# A nanobody against a bacterial biotin carboxyl carrier protein

The starting design is a 122-residue nanobody that sits with all three CDR loops against its target, the biotin carboxyl carrier protein subunit of a bacterial acetyl-CoA carboxylase. All structures and effects on binding here are computed estimates, and none has been tested experimentally.

Target sequence: MAENINADMAANVWKILVSPGDVVEEDDTLLILEAMKMEIPVTAEDGGKVLEILVAEGESVAPGQPLFSFESE

Starting nanobody: QVQLQESGGGLVQAGGSLRLSCAVSGSILLILATGWYRQAPGKQREFVASISGLGYIDYRDSVKGRFTISRDNAKNTVYLQMNSLKPEDTAVYYCNALLVGDRPRRLAEDYWGQGTQVTVSS

Structure prediction before any mutation:
Amino acid sequence: MAENINADMAANVWKILVSPGDVVEEDDTLLILEAMKMEIPVTAEDGGKVLEILVAEGESVAPGQPLFSFESE
Amino acid sequence: QVQLQESGGGLVQAGGSLRLSCAVSGSILLILATGWYRQAPGKQREFVASISGLGYIDYRDSVKGRFTISRDNAKNTVYLQMNSLKPEDTAVYYCNALLVGDRPRRLAEDYWGQGTQVTVSS
Repeated sequence: MAENINADMAANVWKILVSPGDVVEEDDTLLILEAMKMEIPVTAEDGGKVLEILVAEGESVAPGQPLFSFESE
Repeated sequence: QVQLQESGGGLVQAGGSLRLSCAVSGSILLILATGWYRQAPGKQREFVASISGLGYIDYRDSVKGRFTISRDNAKNTVYLQMNSLKPEDTAVYYCNALLVGDRPRRLAEDYWGQGTQVTVSS
């Protein structure tokens, strides 16, 4: 079942480290957000597969905004 | 494996200058931040300077204006130019990097060098 992984806070997308189709493990880093001059890793809570990337590097995101669609295992 | 190697330490008279280097090597996907800490005997390790992957720079107040942190992204090397050195700057200087390694896991972790001694004589 696909679910979205969402931003927890307002931030800028600095680096996206995964591509559609990537299989990741629990705690793997998916992308880095920037907020308040800090780099903030967004990690996988469970292992699974990245389905679609819903944001772009350089984009500003709001709290709750979807970043990825994701199929957890 | 990720390794940090410091160089450039030594003995210098007060008022002198030294330039420290820290080369970051290994399977690196992304460096999030690099910086310098120092520790004098019997004291806690203290922050000196940092530069983020986005280029944000911060300094300990007591070194602001005398020390300059910089980075060469092509070489994965961070530098600390230390000018107007004082005896209280005497310490072992440690390089630190927060980074995401490439394999076997893409975890964001801190890595530390072994340290380089800086001694400032009066």

Residues are numbered sequentially along each chain, without an antibody numbering scheme. CDR1 lays leucines on the target's Trp14, Lys15, Leu17 and Ile32. CDR2 meets target Trp14, Glu34, Lys37 and Glu39. CDR3 runs along an acidic target loop, Glu25 to Asp28, and reaches Leu17, Thr29 and Pro41. Each variant is compared with the parent sequence, the best design up to that point.

## The leucines of the three loops

Here the binder substitution Leu107 to Lys is examined, and predicted binding is essentially unaffected. Leucine rests against target Asp27, whereas lysine only grazes Asp27 and Thr29. The new positive charge finds no salt bridge despite its acidic surroundings, and the parent stays.

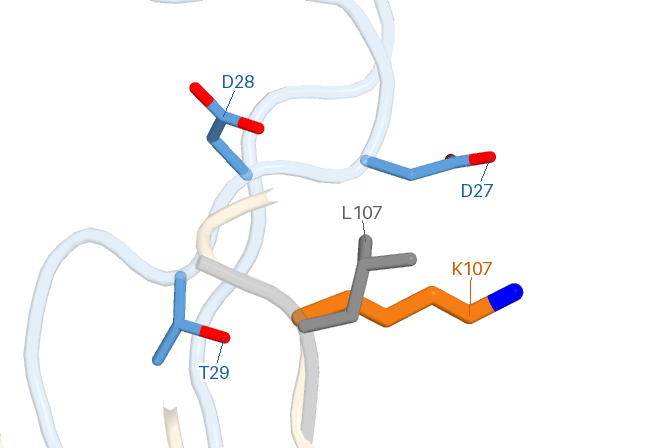
Leu107 to Lys near target Asp27, Asp28 and Thr29, with the old side chain gray, the new one orange and target residues blue. Each close-up shows one of several predicted models, with close polar atoms joined by dashes; some don't hold up in repeat predictions, and the text doesn't count them.

As a result of Leu30 to Trp together with Leu54 to Val, predicted affinity decreases. In the parent, both leucines lie against target Trp14, with Leu30 also on Lys15 and Leu54 on Glu34 and Glu39. The variant cannot be placed reliably on the target, so its contacts offer no explanation and neither substitution can be singled out.

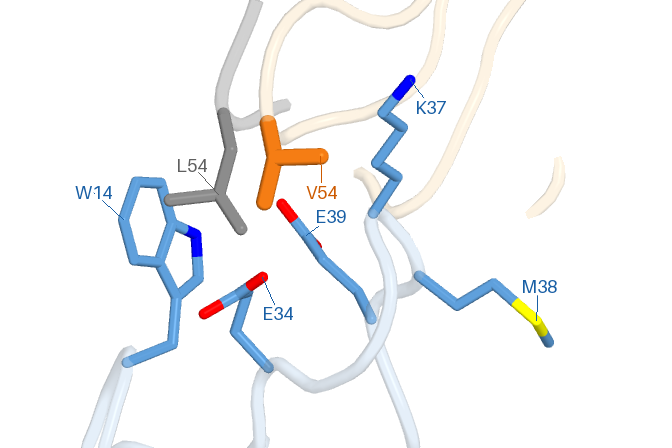
Leu54 to Val beside target Trp14, Glu34 and Glu39.

## CDR3 around target Thr29

When you put Arg106 to Leu into the binder, modelled affinity rises sharply. Arginine hydrogen-bonds to the backbone of target Leu17, while its own backbone bonds to Thr29. Leucine gives up the Leu17 bond but keeps those to Thr29, adds a backbone hydrogen bond to Asp28, and nestles against both residues. A compact nonpolar side chain probably seats this stretch of backbone better. This variant becomes the parent.

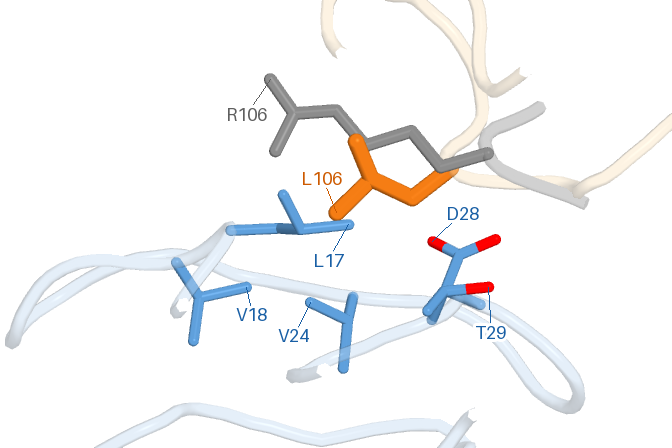
Arg106 to Leu among target Leu17, Asp28 and Thr29.

Relative to that parent, Leu106 to Ile is likely detrimental to binding. Isoleucine still contacts target Asp28 and Thr29, but the backbone bond to Asp28 disappears and binder Val100 leaves target Leu17. The two side chains are isomers, so shape seems to matter: isoleucine branches closer to the backbone and may crowd it. Leucine stays.

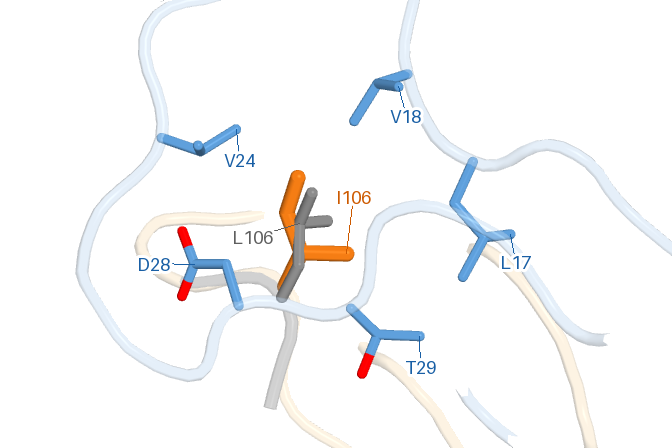
Leu106 to Ile near target Leu17, Asp28 and Thr29.

Ala108 to Thr in the binder is expected to raise affinity. In the parent, alanine only brushes target Thr29. Threonine hydrogen-bonds to it and packs against Pro41, plausibly because it offers both a hydroxyl and a methyl group. Binder Arg103 also gains a hydrogen bond to the backbone of target Leu17. Thr108 is carried forward.

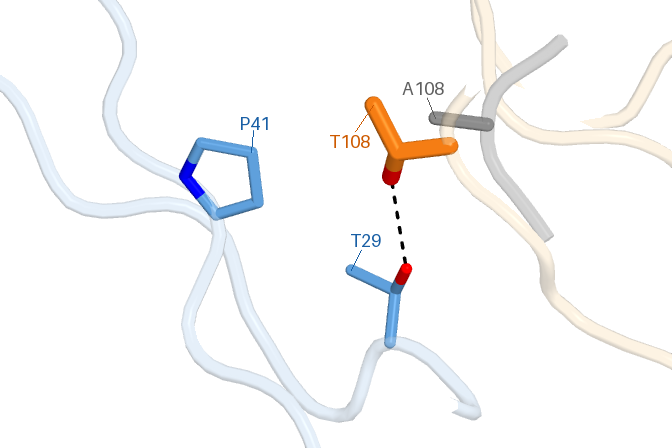
Ala108 to Thr beside target Thr29 and Pro41.

## The acidic loop and target Glu39

With Leu107 to Lys on this updated parent, predicted binding suffers. Lysine keeps leucine's contact with target Asp27, forms salt bridges with Glu25 and Asp28, and bonds to the Glu26 backbone. However, binder Arg105 loses that same backbone bond and its packing against Glu25 and Asp28. The two cations appear to compete for one site, and Leu107 stays.

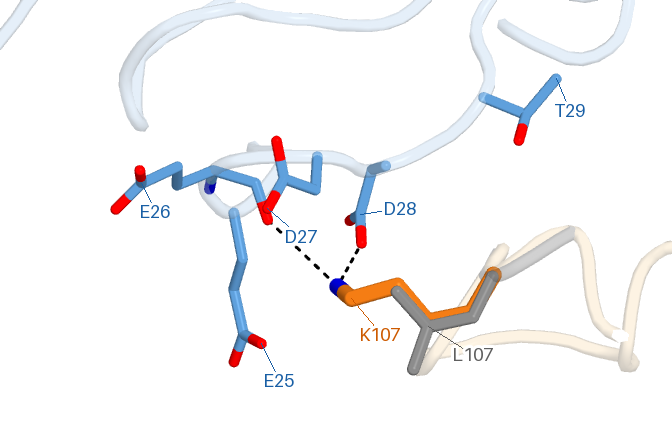
Leu107 to Lys along the target loop from Glu25 to Thr29.

Here Ala33 to Arg is examined, and computed binding is about the same. Alanine has no consistent target contact, while arginine forms a salt bridge with target Glu39. Pairing charges costs both some of their hydration, which may cancel the gain. The parent keeps alanine.

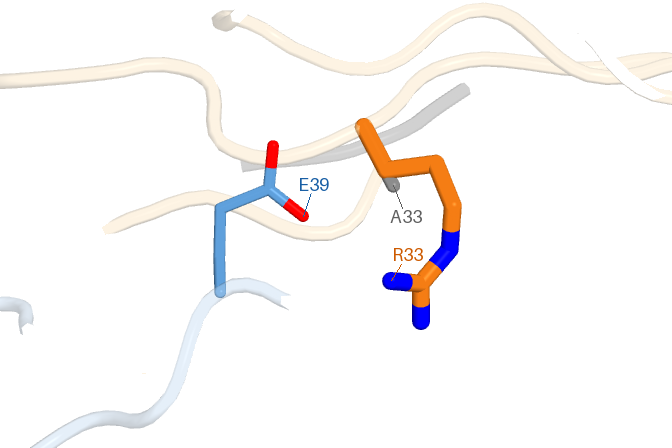
Ala33 to Arg near target Glu39.

As a result of Arg105 to Lys, predicted affinity decreases. Arginine packs against and forms salt bridges with target Glu25 and Asp28, and it hydrogen-bonds to the Glu26 backbone. Lysine retains only the Glu25 salt bridge. The charge is the same, so the difference probably lies in arginine's flat guanidinium group, which can engage several partners at once.

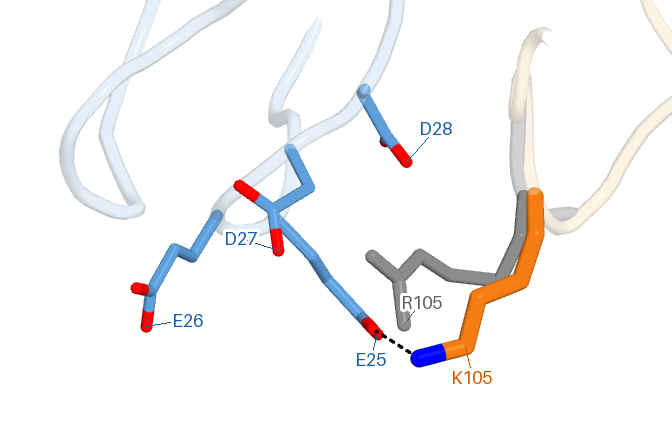
Arg105 to Lys facing target Glu25, Glu26 and Asp28.

When you put Gly53 to Ser and Leu107 to Pro into the binder, modelled affinity falls steeply. Serine preserves glycine's backbone bond to target Glu39 and adds contact with Trp14. Proline trades leucine's packing on Asp27 for glancing contact with Asp27, Asp28 and Thr29. Both substitutions restrict backbone geometry, so either could strain its loop, but their effects cannot be separated.

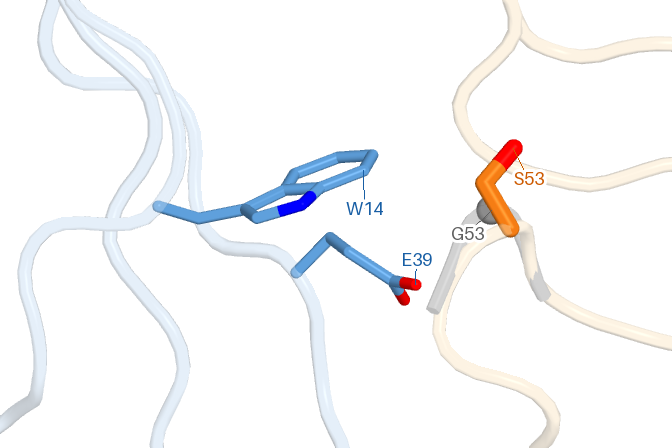
Gly53 to Ser near target Trp14 and Glu39.

## The edges of the interface

Leu98 to Asn with Glu109 to Arg is likely beneficial for binding, relative to the parent. Neither position contacts the target consistently, before or after, and binder Val100 and Leu106 lose packing on target Thr29 and Asp28 respectively. The contacts therefore do not explain the gain. A more positive binder might suit this acidic target, or CDR3 might settle differently. Both substitutions enter the parent sequence.

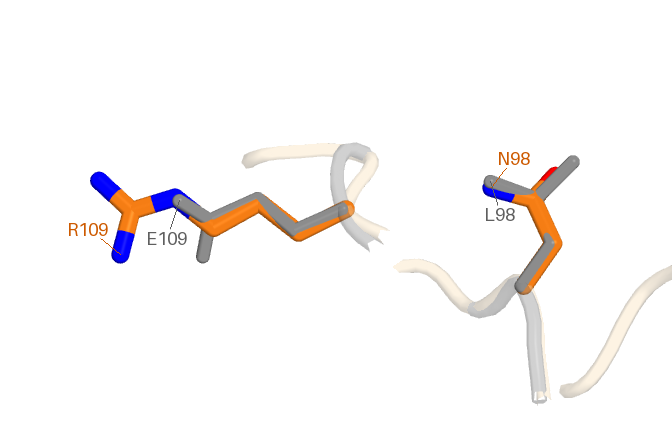
Leu98 to Asn and Glu109 to Arg, with no target residue near enough to be drawn.

Ile31 to Pro with Ala33 to Tyr is expected to lower affinity. Proline, like isoleucine, only skims target Trp14, and tyrosine loses alanine's faint contact with Glu39. Binder Leu32 comes away from target Trp14 and Val100 from target Leu17, suggesting that the pair disturbs neighboring packing. Neither is kept.

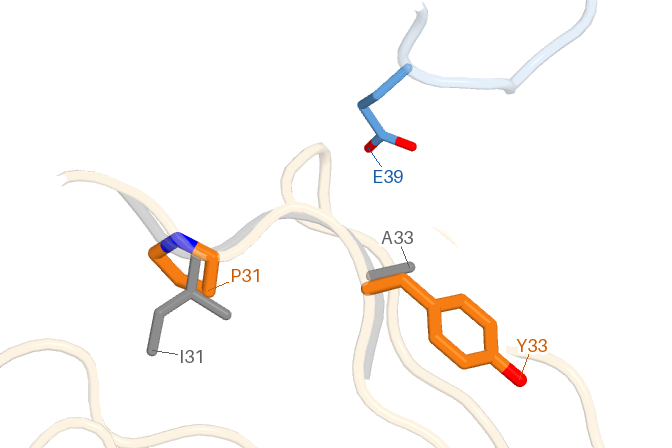
Ile31 to Pro and Ala33 to Tyr, with target Glu39.

## The basic residues of CDR3

With Leu107 to Lys in the parent that now carries Asn98 and Arg109, predicted binding suffers. Lysine abandons leucine's packing on target Asp27 to reach Glu25, Asp28 and the Glu26 backbone. Binder Arg105 loses its hold on Glu25, and Arg103 its salt bridge with target Asp22. As before, this lysine seems to form salt bridges at its neighbors' expense.

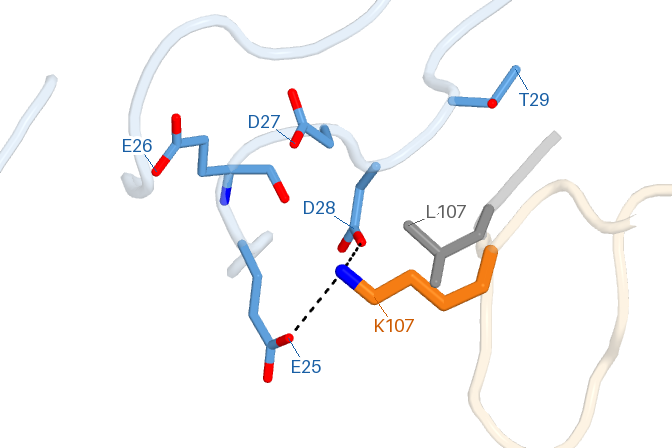
Leu107 to Lys beside target Glu25, Glu26, Asp27 and Asp28.

Here Arg103 to His is examined, and predicted binding is greatly diminished. Arginine links the backbone of target Leu17 with the carboxylate of Asp22, whereas histidine makes no lasting contact. Binder Leu106 also loses its backbone bond to target Asp28. Shorter and mostly uncharged, histidine presumably cannot anchor this part of CDR3, so arginine stays.

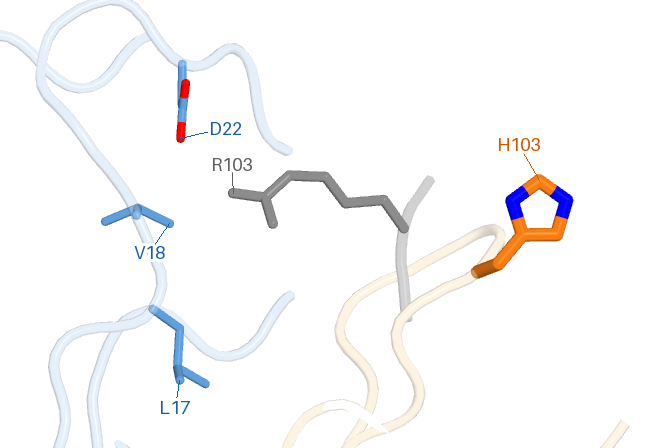
Arg103 to His near target Leu17, Val18 and Asp22.

## The packing around target Trp14

As a result of Leu30 to Glu together with Leu54 to Tyr, modelled affinity decreases. Glutamate retains leucine's contacts with target Trp14 and Lys15. Tyrosine keeps those of Leu54 and adds hydrogen bonds to target Glu34 and the backbones of Lys37 and Met38. Yet binder Leu32 leaves Trp14, and Tyr56 leaves Glu34. Either a charge against the tryptophan or crowding by the larger ring could outweigh the new bonds.

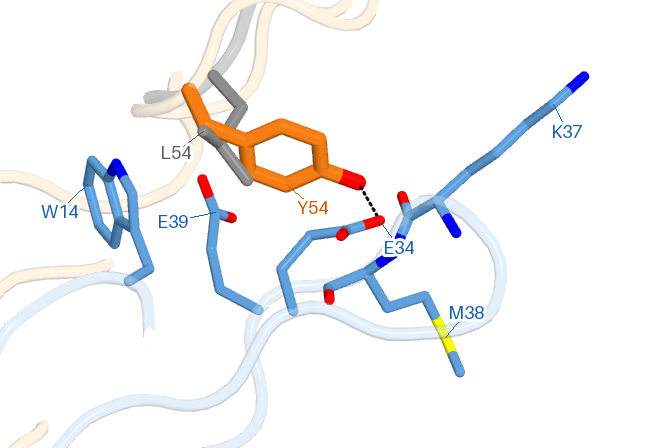
Leu54 to Tyr among target Trp14, Glu34, Lys37, Met38 and Glu39.

When you put Leu32 to Val and Arg105 to Lys into the binder, predicted affinity falls sharply. Leucine spans target Trp14, Ile32 and Glu39, but the shorter valine reaches only Glu39, and binder Gly53 loses its backbone bond there. Lysine again reduces arginine's network to the Glu25 salt bridge. It was unfavorable alone in an earlier parent, and valine may add to the loss.

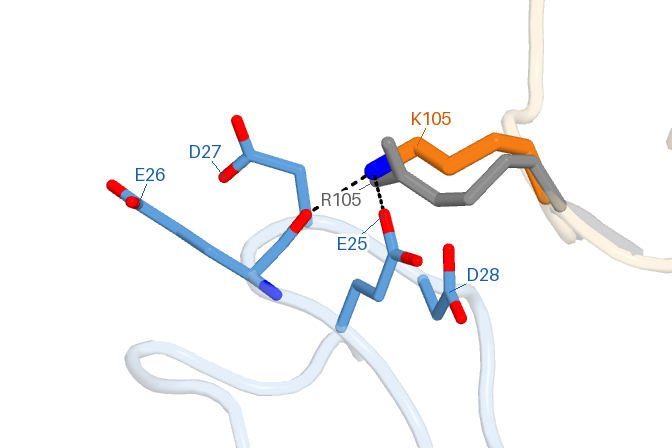
Arg105 to Lys against the target loop from Glu25 to Asp28.

Relative to the parent, Leu30 to Phe is likely detrimental to binding. Phenylalanine keeps leucine's contacts with target Trp14 and Lys15 and extends to Ile32, but binder Leu32 loses Trp14. The ring may displace a neighbor that already fits.

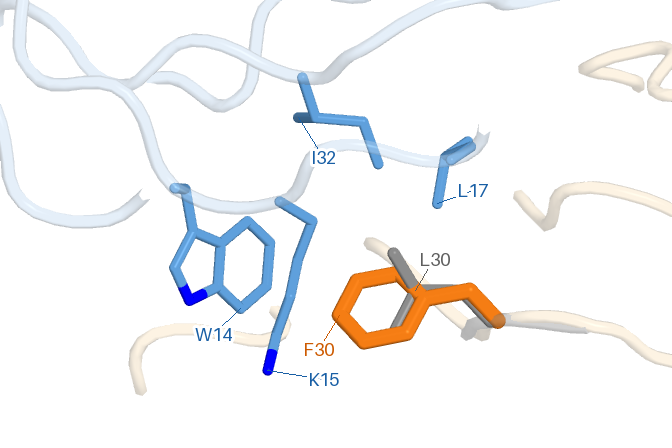
Leu30 to Phe near target Trp14, Lys15 and Ile32.

## The whole interface

The best design combines Leu98 to Asn, Arg106 to Leu, Ala108 to Thr and Glu109 to Arg. Its interface is modelled with confidence, and it is predicted to bind far better than the start.

Final nanobody: QVQLQESGGGLVQAGGSLRLSCAVSGSILLILATGWYRQAPGKQREFVASISGLGYIDYRDSVKGRFTISRDNAKNTVYLQMNSLKPEDTAVYYCNANLVGDRPRLLTRDYWGQGTQVTVSS

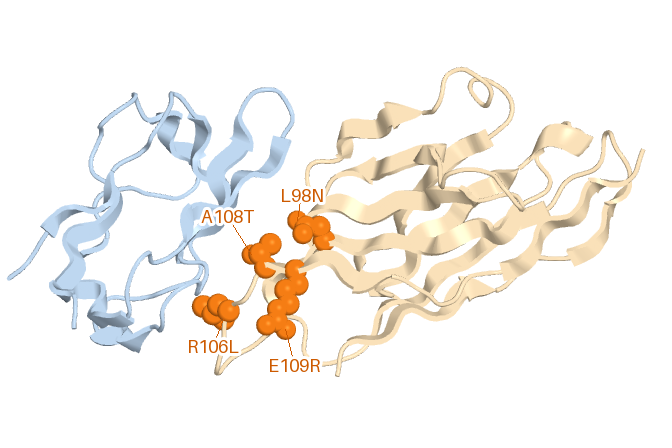
The final complex, with the target pale blue, the binder pale orange and side chains that differ from the start as orange spheres.

The predictions favor two arginine anchors in the binder: Arg103 for target Asp22 and the Leu17 backbone, and Arg105 for the acidic loop. Beside them, they favor Leu106 with its backbone bonded to target Asp28 and Thr29, Leu107 on Asp27, and a small hydroxyl-bearing Thr108 between Thr29 and Pro41. Around target Trp14, they favor keeping leucines at binder positions 30, 32 and 54, with Gly53 bonded to target Glu39. The Asn98 and Arg109 pair also helps in the models, without steady target contact.

The predictions argue against shortening either arginine anchor, placing isoleucine at 106, adding a competing lysine at 107, or putting an aromatic ring at 30. On this target, a new contact is worth judging by what the neighboring residues give up for it.